The target was a bacterial YdhG-like domain-containing protein.

Target sequence: MPSTVEEYLESLPEDRRGIVSELRRVILDNLPEGYEEGFQYGMIGYYIPLQRYPATYNKQALSYVALASQKNHLSLYLMGVYANPGGEVEFRDRWAATGKKLDMGKSCVRFRKLEDLPLDLIAETVAGVSVDDYIARYESSRSR

Starting antibody Fv, numbered sequentially along each chain: VH: EVTLKESGPALVKPTQTLTLTCTFSGFSDDIDGMEVGWIRQPPGKALEWLANILVFGFPIYNPSLKNRLTISKDTSKNQVVLTMTNMDPVDTATYYCARLTDDGLDVWGQGTMVTVSS VL: DIQMTQSPSSLSASVGDRVTITCLASEDIDDELAWYQQKPGKAPKLLIYAADNLASGVPSRFSGSGSGTDYTLTISSLQPEDFATYYCQQDLESRLTFGGGTKVEIK

The two are predicted to dock like this:
Amino acid sequence: MPSTVEEYLESLPEDRRGIVSELRRVILDNLPEGYEEGFQYGMIGYYIPLQRYPATYNKQALSYVALASQKNHLSLYLMGVYANPGGEVEFRDRWAATGKKLDMGKSCVRFRKLEDLPLDLIAETVAGVSVDDYIARYESSRSR
Amino acid sequence: EVTLKESGPALVKPTQTLTLTCTFSGFSDDIDGMEVGWIRQPPGKALEWLANILVFGFPIYNPSLKNRLTISKDTSKNQVVLTMTNMDPVDTATYYCARLTDDGLDVWGQGTMVTVSS
Amino acid sequence: DIQMTQSPSSLSASVGDRVTITCLASEDIDDELAWYQQKPGKAPKLLIYAADNLASGVPSRFSGSGSGTDYTLTISSLQPEDFATYYCQQDLESRLTFGGGTKVEIK
Repeated sequence: MPSTVEEYLESLPEDRRGIVSELRRVILDNLPEGYEEGFQYGMIGYYIPLQRYPATYNKQALSYVALASQKNHLSLYLMGVYANPGGEVEFRDRWAATGKKLDMGKSCVRFRKLEDLPLDLIAETVAGVSVDDYIARYESSRSR
Repeated sequence: EVTLKESGPALVKPTQTLTLTCTFSGFSDDIDGMEVGWIRQPPGKALEWLANILVFGFPIYNPSLKNRLTISKDTSKNQVVLTMTNMDPVDTATYYCARLTDDGLDVWGQGTMVTVSS
Repeated sequence: DIQMTQSPSSLSASVGDRVTITCLASEDIDDELAWYQQKPGKAPKLLIYAADNLASGVPSRFSGSGSGTDYTLTISSLQPEDFATYYCQQDLESRLTFGGGTKVEIK
């Protein structure tokens, strides 16, 4: 079982590894300062390290983005979309404006190839929430 | 085979805080990667959604009730916990937890009846 | 906030009848609609997801249709075991709203 991002990538079929590697590059190029990459929940994770914010519900680093190859599709989790009221509607509307079909479940975007994704929108979404803002939104969601 | 079970008090007095627990069994998946919703149904009335807890523990609440609700995951016990403050007789209902998937609630608990009275 | 208006609130029909139940959303919900069946004393059971997909184990006499704001559940030939209350539910923005329910009674 992989325990690092590099071991995970090596475990993937060639076509899946290529897709995941390219999307990983897009995420890393746009990830705000203070988030870290690692292997979390069996996925490539992008999170606020516990040293910065230890007060999570499960004592693990607070996840912001996650990326995984599944049996029949790939999954991209963009937790910043859910942080504010109306954020998911705005994301869906902007996706529709690109002319691409969106396959989105409750928590993730599903896709099979990079051409399925509006990479500019993905990049903007990844860049969109600073560490401080994400912590504030997480705390606001829990304290109600 | 995945199963969910609600547990909590059958009777609560007005103004008290209700705590309900949803316990999962029959799967090996990490509860942190699972999404759960809570729904209630007053006797003879329609279903009303209360809250969801998404992957990684991010909560979403029914706006009309969000000042009264808190939802969390307890990883060590494989549980999701719902707390509802300031209970009133109108909150008398059967409370369900259900697994939330892409397109709906595909596995439901049996429900637990909570009566709020003096 | 998205409201779901379900009609009729109740109906009576005979075994073998075609039954239709409608659900109107207050705004476009992009096929993010599910249908549930609930028998007395039981938890709801998922029938239809994403407007027109049958859930596992659901008989083919059940079907869903519609788009935008208008959605329909159809039972093509009503059976005695279909006596139940039916609910539609939207989940746009990860917020769930149920319709008021339709009680189906067998004559």

All structures and binding effects here were computed rather than measured, so they may not hold in an experiment.

## Mutant 1: heavy-chain L54Y

Heavy-chain L54, in CDR-H2, rested against target Y82. With tyrosine there, the prediction came out behind the starting design, which remained the reference. No reliable pose emerged, so crowding by the larger ring was only a possible explanation.

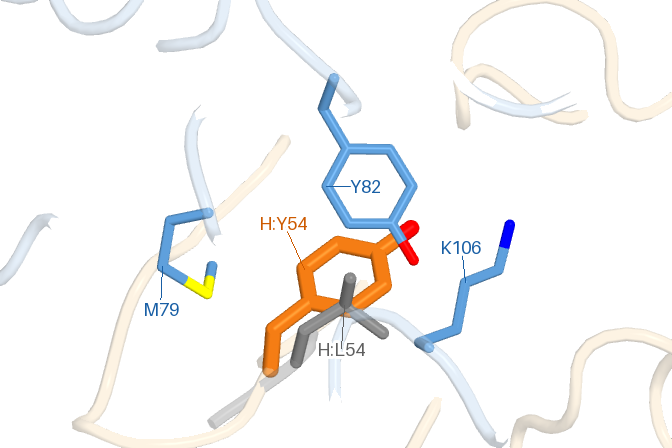
Heavy-chain L54Y near target M79, Y82 and K106, with the old side chain gray, the new one orange and target residues blue. In every panel, a dashed line is a polar contact in that particular model; a bond that most other predictions lack is treated as absent in the text.

## Mutant 2: light-chain S94D

In CDR-L3, light-chain S94 hydrogen-bonded to target E88 and the backbone of target K106. The aspartate mutant fell behind in the prediction. It could not be placed confidently, but a carboxylate beside E88 would plausibly be repelled.

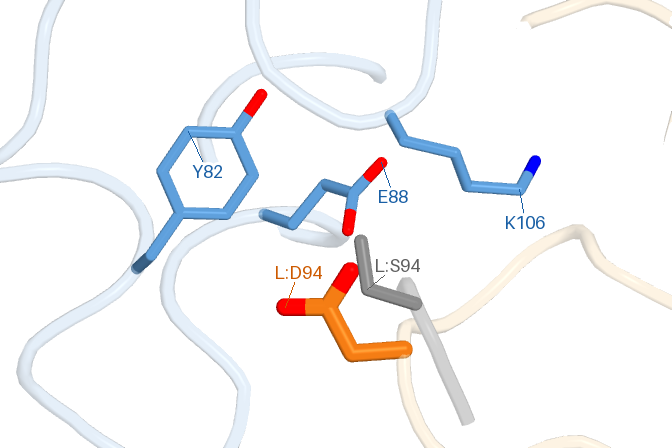
Light-chain S94D laid onto the reference pose, with target Y82, E88 and K106.

## Mutant 3: light-chain E93T

Next door, light-chain E93 lay against target E88 and V89, with a backbone hydrogen bond to E88. Threonine came out ahead in the prediction, and this mutant became the reference. T93 only grazed target E88, V89 and K106, and the salt bridge from light-chain E32 to target R92 disappeared. The contacts did not explain the gain, though removing a negative charge near E88 may have helped.

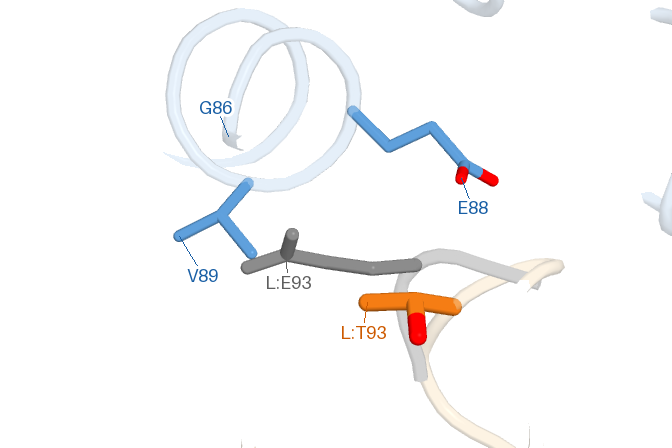
Light-chain E93T beside target G86, E88 and V89.

## Mutant 4: heavy-chain F56L + G57V

In CDR-H2, heavy-chain F56 nestled among target Y41, M43, S63, A66, Y77 and M79, while G57 brushed target Y57. The prediction put the pair behind the reference, without a dependable pose. Leucine may have underfilled the pocket, or valine may have strained the loop.

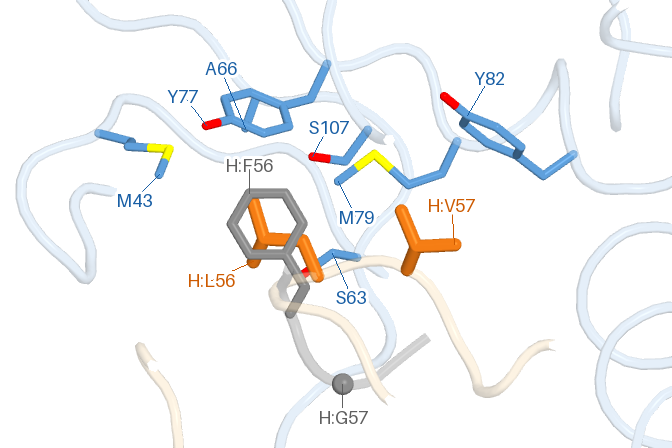
Heavy-chain F56L + G57V with target M43, S63, A66, Y77, M79, Y82 and S107.

## Mutant 5: heavy-chain F58G

The ring of heavy-chain F58, also in CDR-H2, sat against target M79, Y82, Y134 and Y138. Glycine came out far behind in the prediction, and the binding geometry was uncertain. Removing the ring probably emptied a hydrophobic site and loosened the loop.

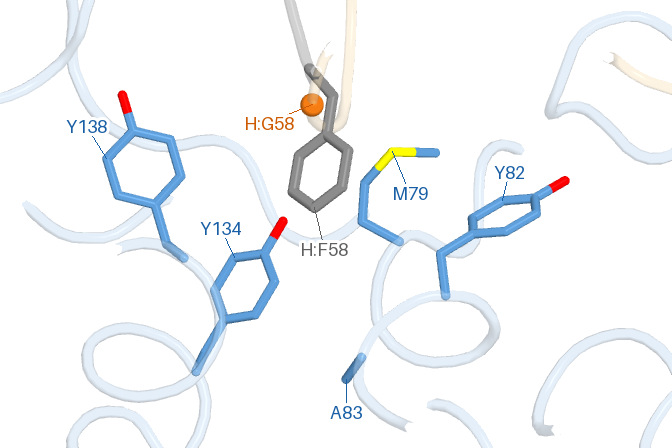
Heavy-chain F58G among target M79, Y82, A83, Y134 and Y138.

## Mutant 6: heavy-chain D32F

Heavy-chain D32, in CDR-H1, had no consistent target contact in the reference. Phenylalanine landed behind in the prediction, even though it reached target Y41 and M43. Those added hydrophobic contacts did not account for the setback.

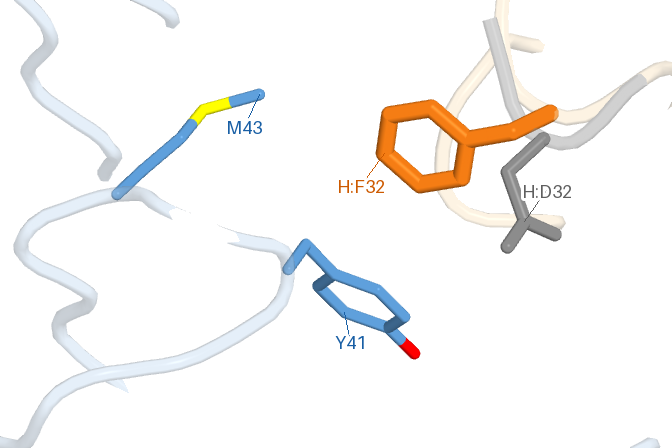
Heavy-chain D32F beside target Y41 and M43.

## Mutant 7: light-chain L92F

Light-chain L92, in CDR-L3, leaned on target R92, a helix residue. The mutant came out about level in the prediction, so leucine stayed. Phenylalanine kept that packing and added a backbone hydrogen bond to the arginine, apparently without net benefit.

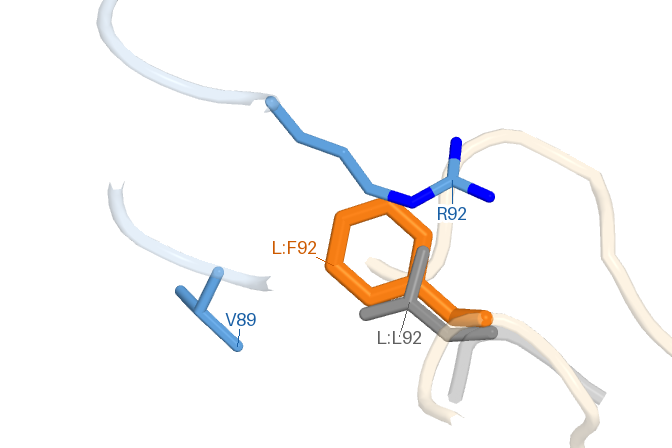
Light-chain L92F near target V89 and R92.

## Mutant 8: heavy-chain F56P + F58L

Heavy-chain F56 occupied the pocket around target M43 and Y77, and F58 the adjoining patch around target Y134 and Y138. Replacing both left the mutant far behind in the prediction, with no trustworthy pose. Lost aromatic packing was a likely cause, and proline may also have distorted the loop.

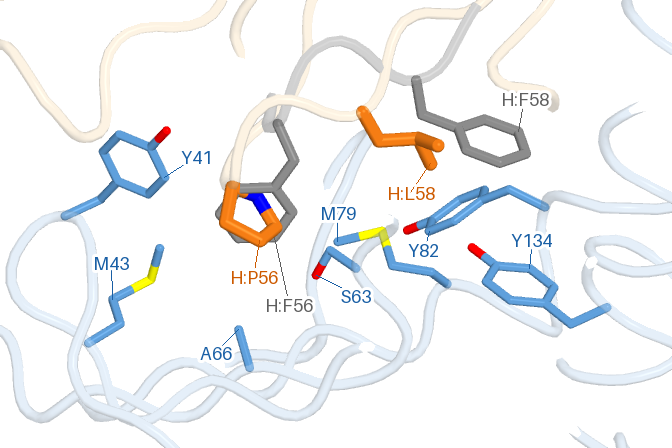
Heavy-chain F56P + F58L with target Y41, M43, S63, A66, M79, Y82 and Y134.

## Mutant 9: heavy-chain T101W + light-chain L92M

Heavy-chain T101, in CDR-H3, skimmed target K106, while light-chain L92 contacted target R92. Together the mutations came out behind in the prediction. Tryptophan found no stable partner, and methionine kept leucine's contact. Heavy-chain D32 gained a hydrogen bond to target N58, but heavy-chain D102 lost its bond to the target K106 backbone. That suggested a disturbed CDR-H3, though neither mutation was tested alone.

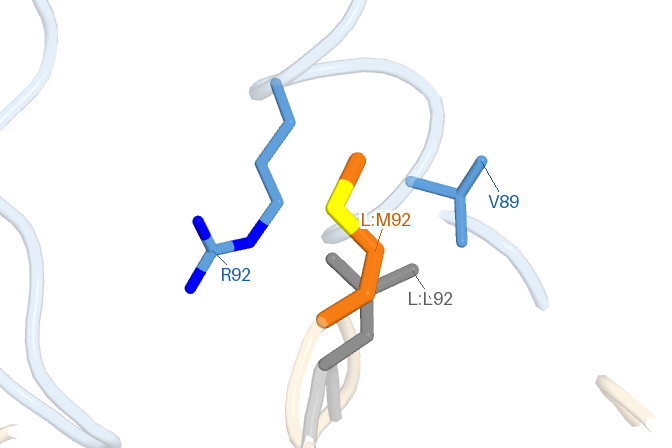
Light-chain L92M near target V89 and R92.

## Mutant 10: light-chain T93Y

Light-chain T93 made only glancing contact with target E88, V89 and K106. Tyrosine trailed the reference in the prediction and gave no reliable pose. Since threonine had now beaten both glutamate and tyrosine, a small, neutral residue seemed to suit this spot.

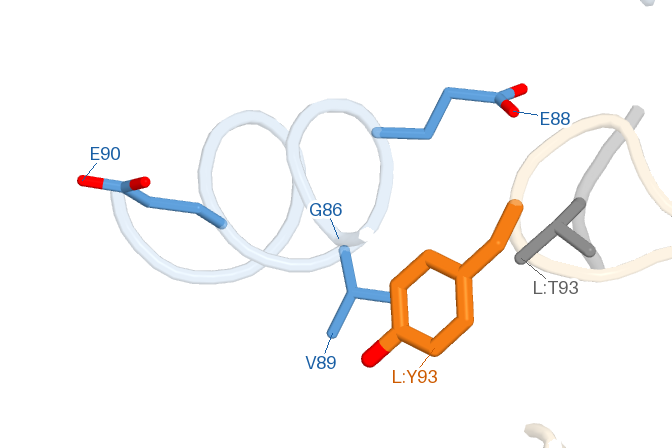
Light-chain T93Y laid onto the reference pose, with target G86, E88, V89 and E90.

## Mutant 11: heavy-chain G57D

Heavy-chain G57 just reached target Y57. The prediction placed aspartate ahead, and it was carried into the reference. The new residue packed against target N58 and hydrogen-bonded to it, while light-chain T93 settled onto target E88. Giving the N58 loop a polar partner probably helped, as a carboxylate readily accepts hydrogen bonds from amides.

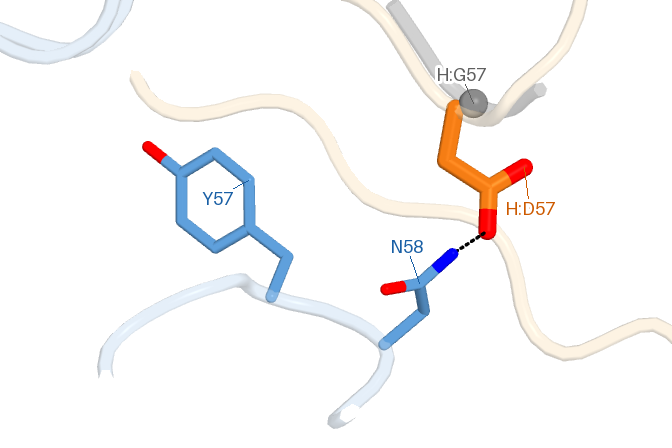
Heavy-chain G57D beside target Y57 and N58.

## Mutant 12: heavy-chain E35H

Heavy-chain E35, in CDR-H1, hydrogen-bonded to target S107. Histidine came out far behind this reference in the prediction. It still bonded to S107 and packed against target K106 and S107, but heavy-chain V55 lost its packing with target M79, as did light-chain T93 with target E88. In these surroundings, fitting the ring may have displaced other parts of the interface.

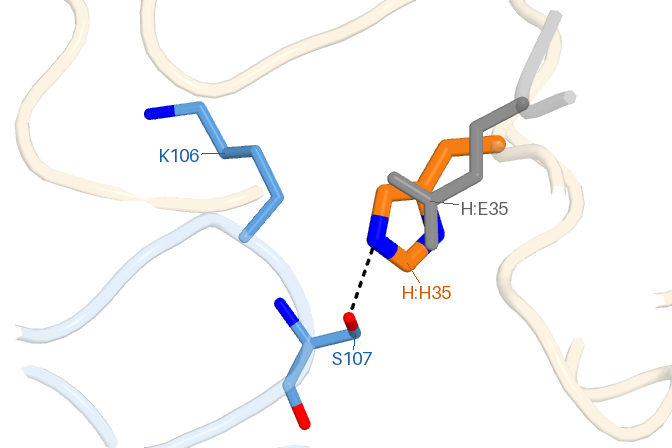
Heavy-chain E35H with target K106 and S107.

## Mutant 13: heavy-chain Y61S + L100V

Heavy-chain Y61, in CDR-H2, lay against target S141 and R142, and L100, in CDR-H3, against target K106. This mutant moved ahead in the prediction and became the reference. Serine scarcely touched S141, while valine retained the K106 contact. Heavy-chain F58 gained packing with target L62, and heavy-chain P59 with target S141. Smaller side chains may have let CDR-H2 seat more closely, but neither mutation could be credited alone.

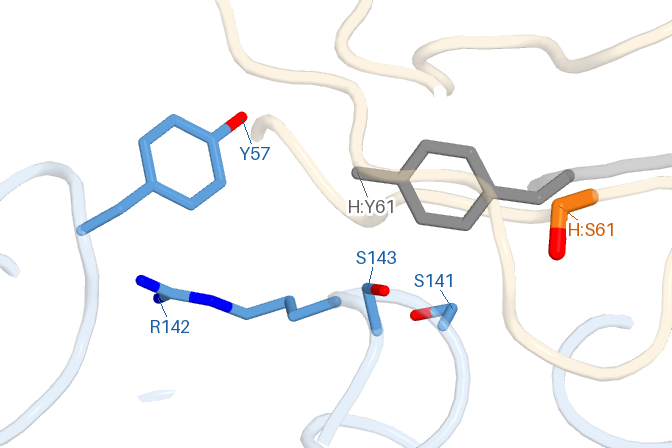
Heavy-chain Y61S near target Y57, S141, R142 and S143.

## Mutant 14: heavy-chain F58I + light-chain L92W

Heavy-chain F58 now contacted target L62, M79, A83, Y134 and Y138. Light-chain L92 met target R92 through packing and a backbone hydrogen bond. In the prediction the pair dropped far behind, and no pose was convincing. The earlier F58 replacements pointed to the missing phenyl ring, although tryptophan could have contributed.

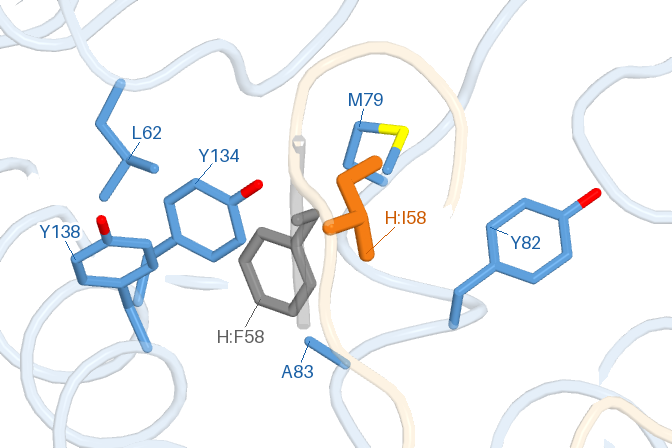
Heavy-chain F58I laid onto the reference pose, with target L62, M79, Y82, A83, Y134 and Y138.

## Mutant 15: heavy-chain G33M

Heavy-chain G33, in CDR-H1, had no lasting contact with the target. Methionine roughly tied with the reference in the prediction and was not kept. It reached target M43 and Y77, and light-chain S94 picked up target Y82. However, heavy-chain F58 lost target L62 and A83, and light-chain R95 lost target P85, so the changes may have cancelled out.

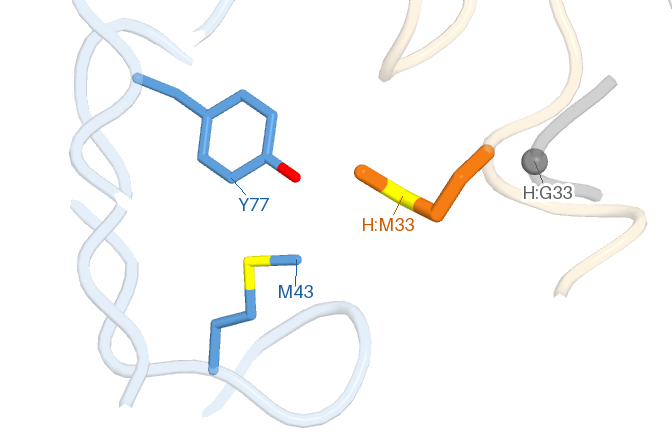
Heavy-chain G33M beside target M43 and Y77.

## Mutant 16: heavy-chain E35H

In the current reference, heavy-chain E35 still hydrogen-bonded to target S107. Histidine came out ahead in the prediction and was kept. It only brushed S107, but heavy-chain I31 gained packing with target M43, and heavy-chain D32 packed against and hydrogen-bonded to target Y77. Heavy-chain L54 lost its packing with target Y82. Only heavy-chain Y61S + L100V distinguished this design from mutant 12, so that pair presumably made room for a different arrangement of CDR-H1.

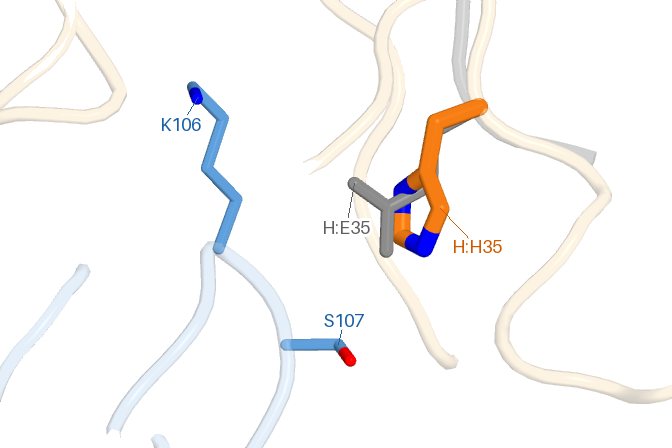
Heavy-chain E35H with target K106 and S107.

## What the predictions favored

The best design combined heavy-chain E35H + G57D + Y61S + L100V with light-chain E93T. It came out far ahead of the start in the prediction, with a confidently modelled interface.

Final sequence: VH: EVTLKESGPALVKPTQTLTLTCTFSGFSDDIDGMHVGWIRQPPGKALEWLANILVFDFPISNPSLKNRLTISKDTSKNQVVLTMTNMDPVDTATYYCARVTDDGLDVWGQGTMVTVSS VL: DIQMTQSPSSLSASVGDRVTITCLASEDIDDELAWYQQKPGKAPKLLIYAADNLASGVPSRFSGSGSGTDYTLTISSLQPEDFATYYCQQDLTSRLTFGGGTKVEIK

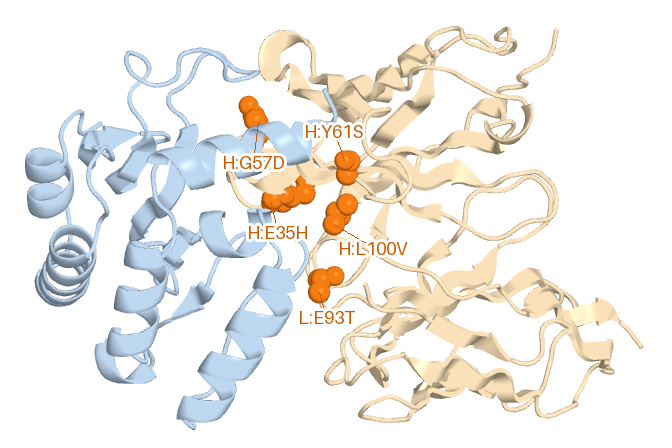
The final complex, with the target pale blue, the binder pale orange and side chains that differ from the start as orange spheres.

The predictions favored phenylalanines at heavy-chain 56 and 58, covering the hydrophobic surface around target M79. Every mutant that removed either fell behind, though only F58 was changed alone. Between them, aspartate was preferred as a partner for target N58.

Around target K106, the final model used packing from heavy-chain V100 and a salt bridge from light-chain D91, while heavy-chain D102 paired with target R110. Neither acid was varied. Near target E88, the predictions preferred small, neutral hydroxyl side chains at light-chain 93 and 94.

They disfavored acids at those two positions, and aromatic bulk at light-chain 93 or heavy-chain 32 and 54. Extra contacts alone did not ensure better predicted binding, and histidine at heavy-chain 35 was favored only alongside the smaller heavy-chain S61 and V100.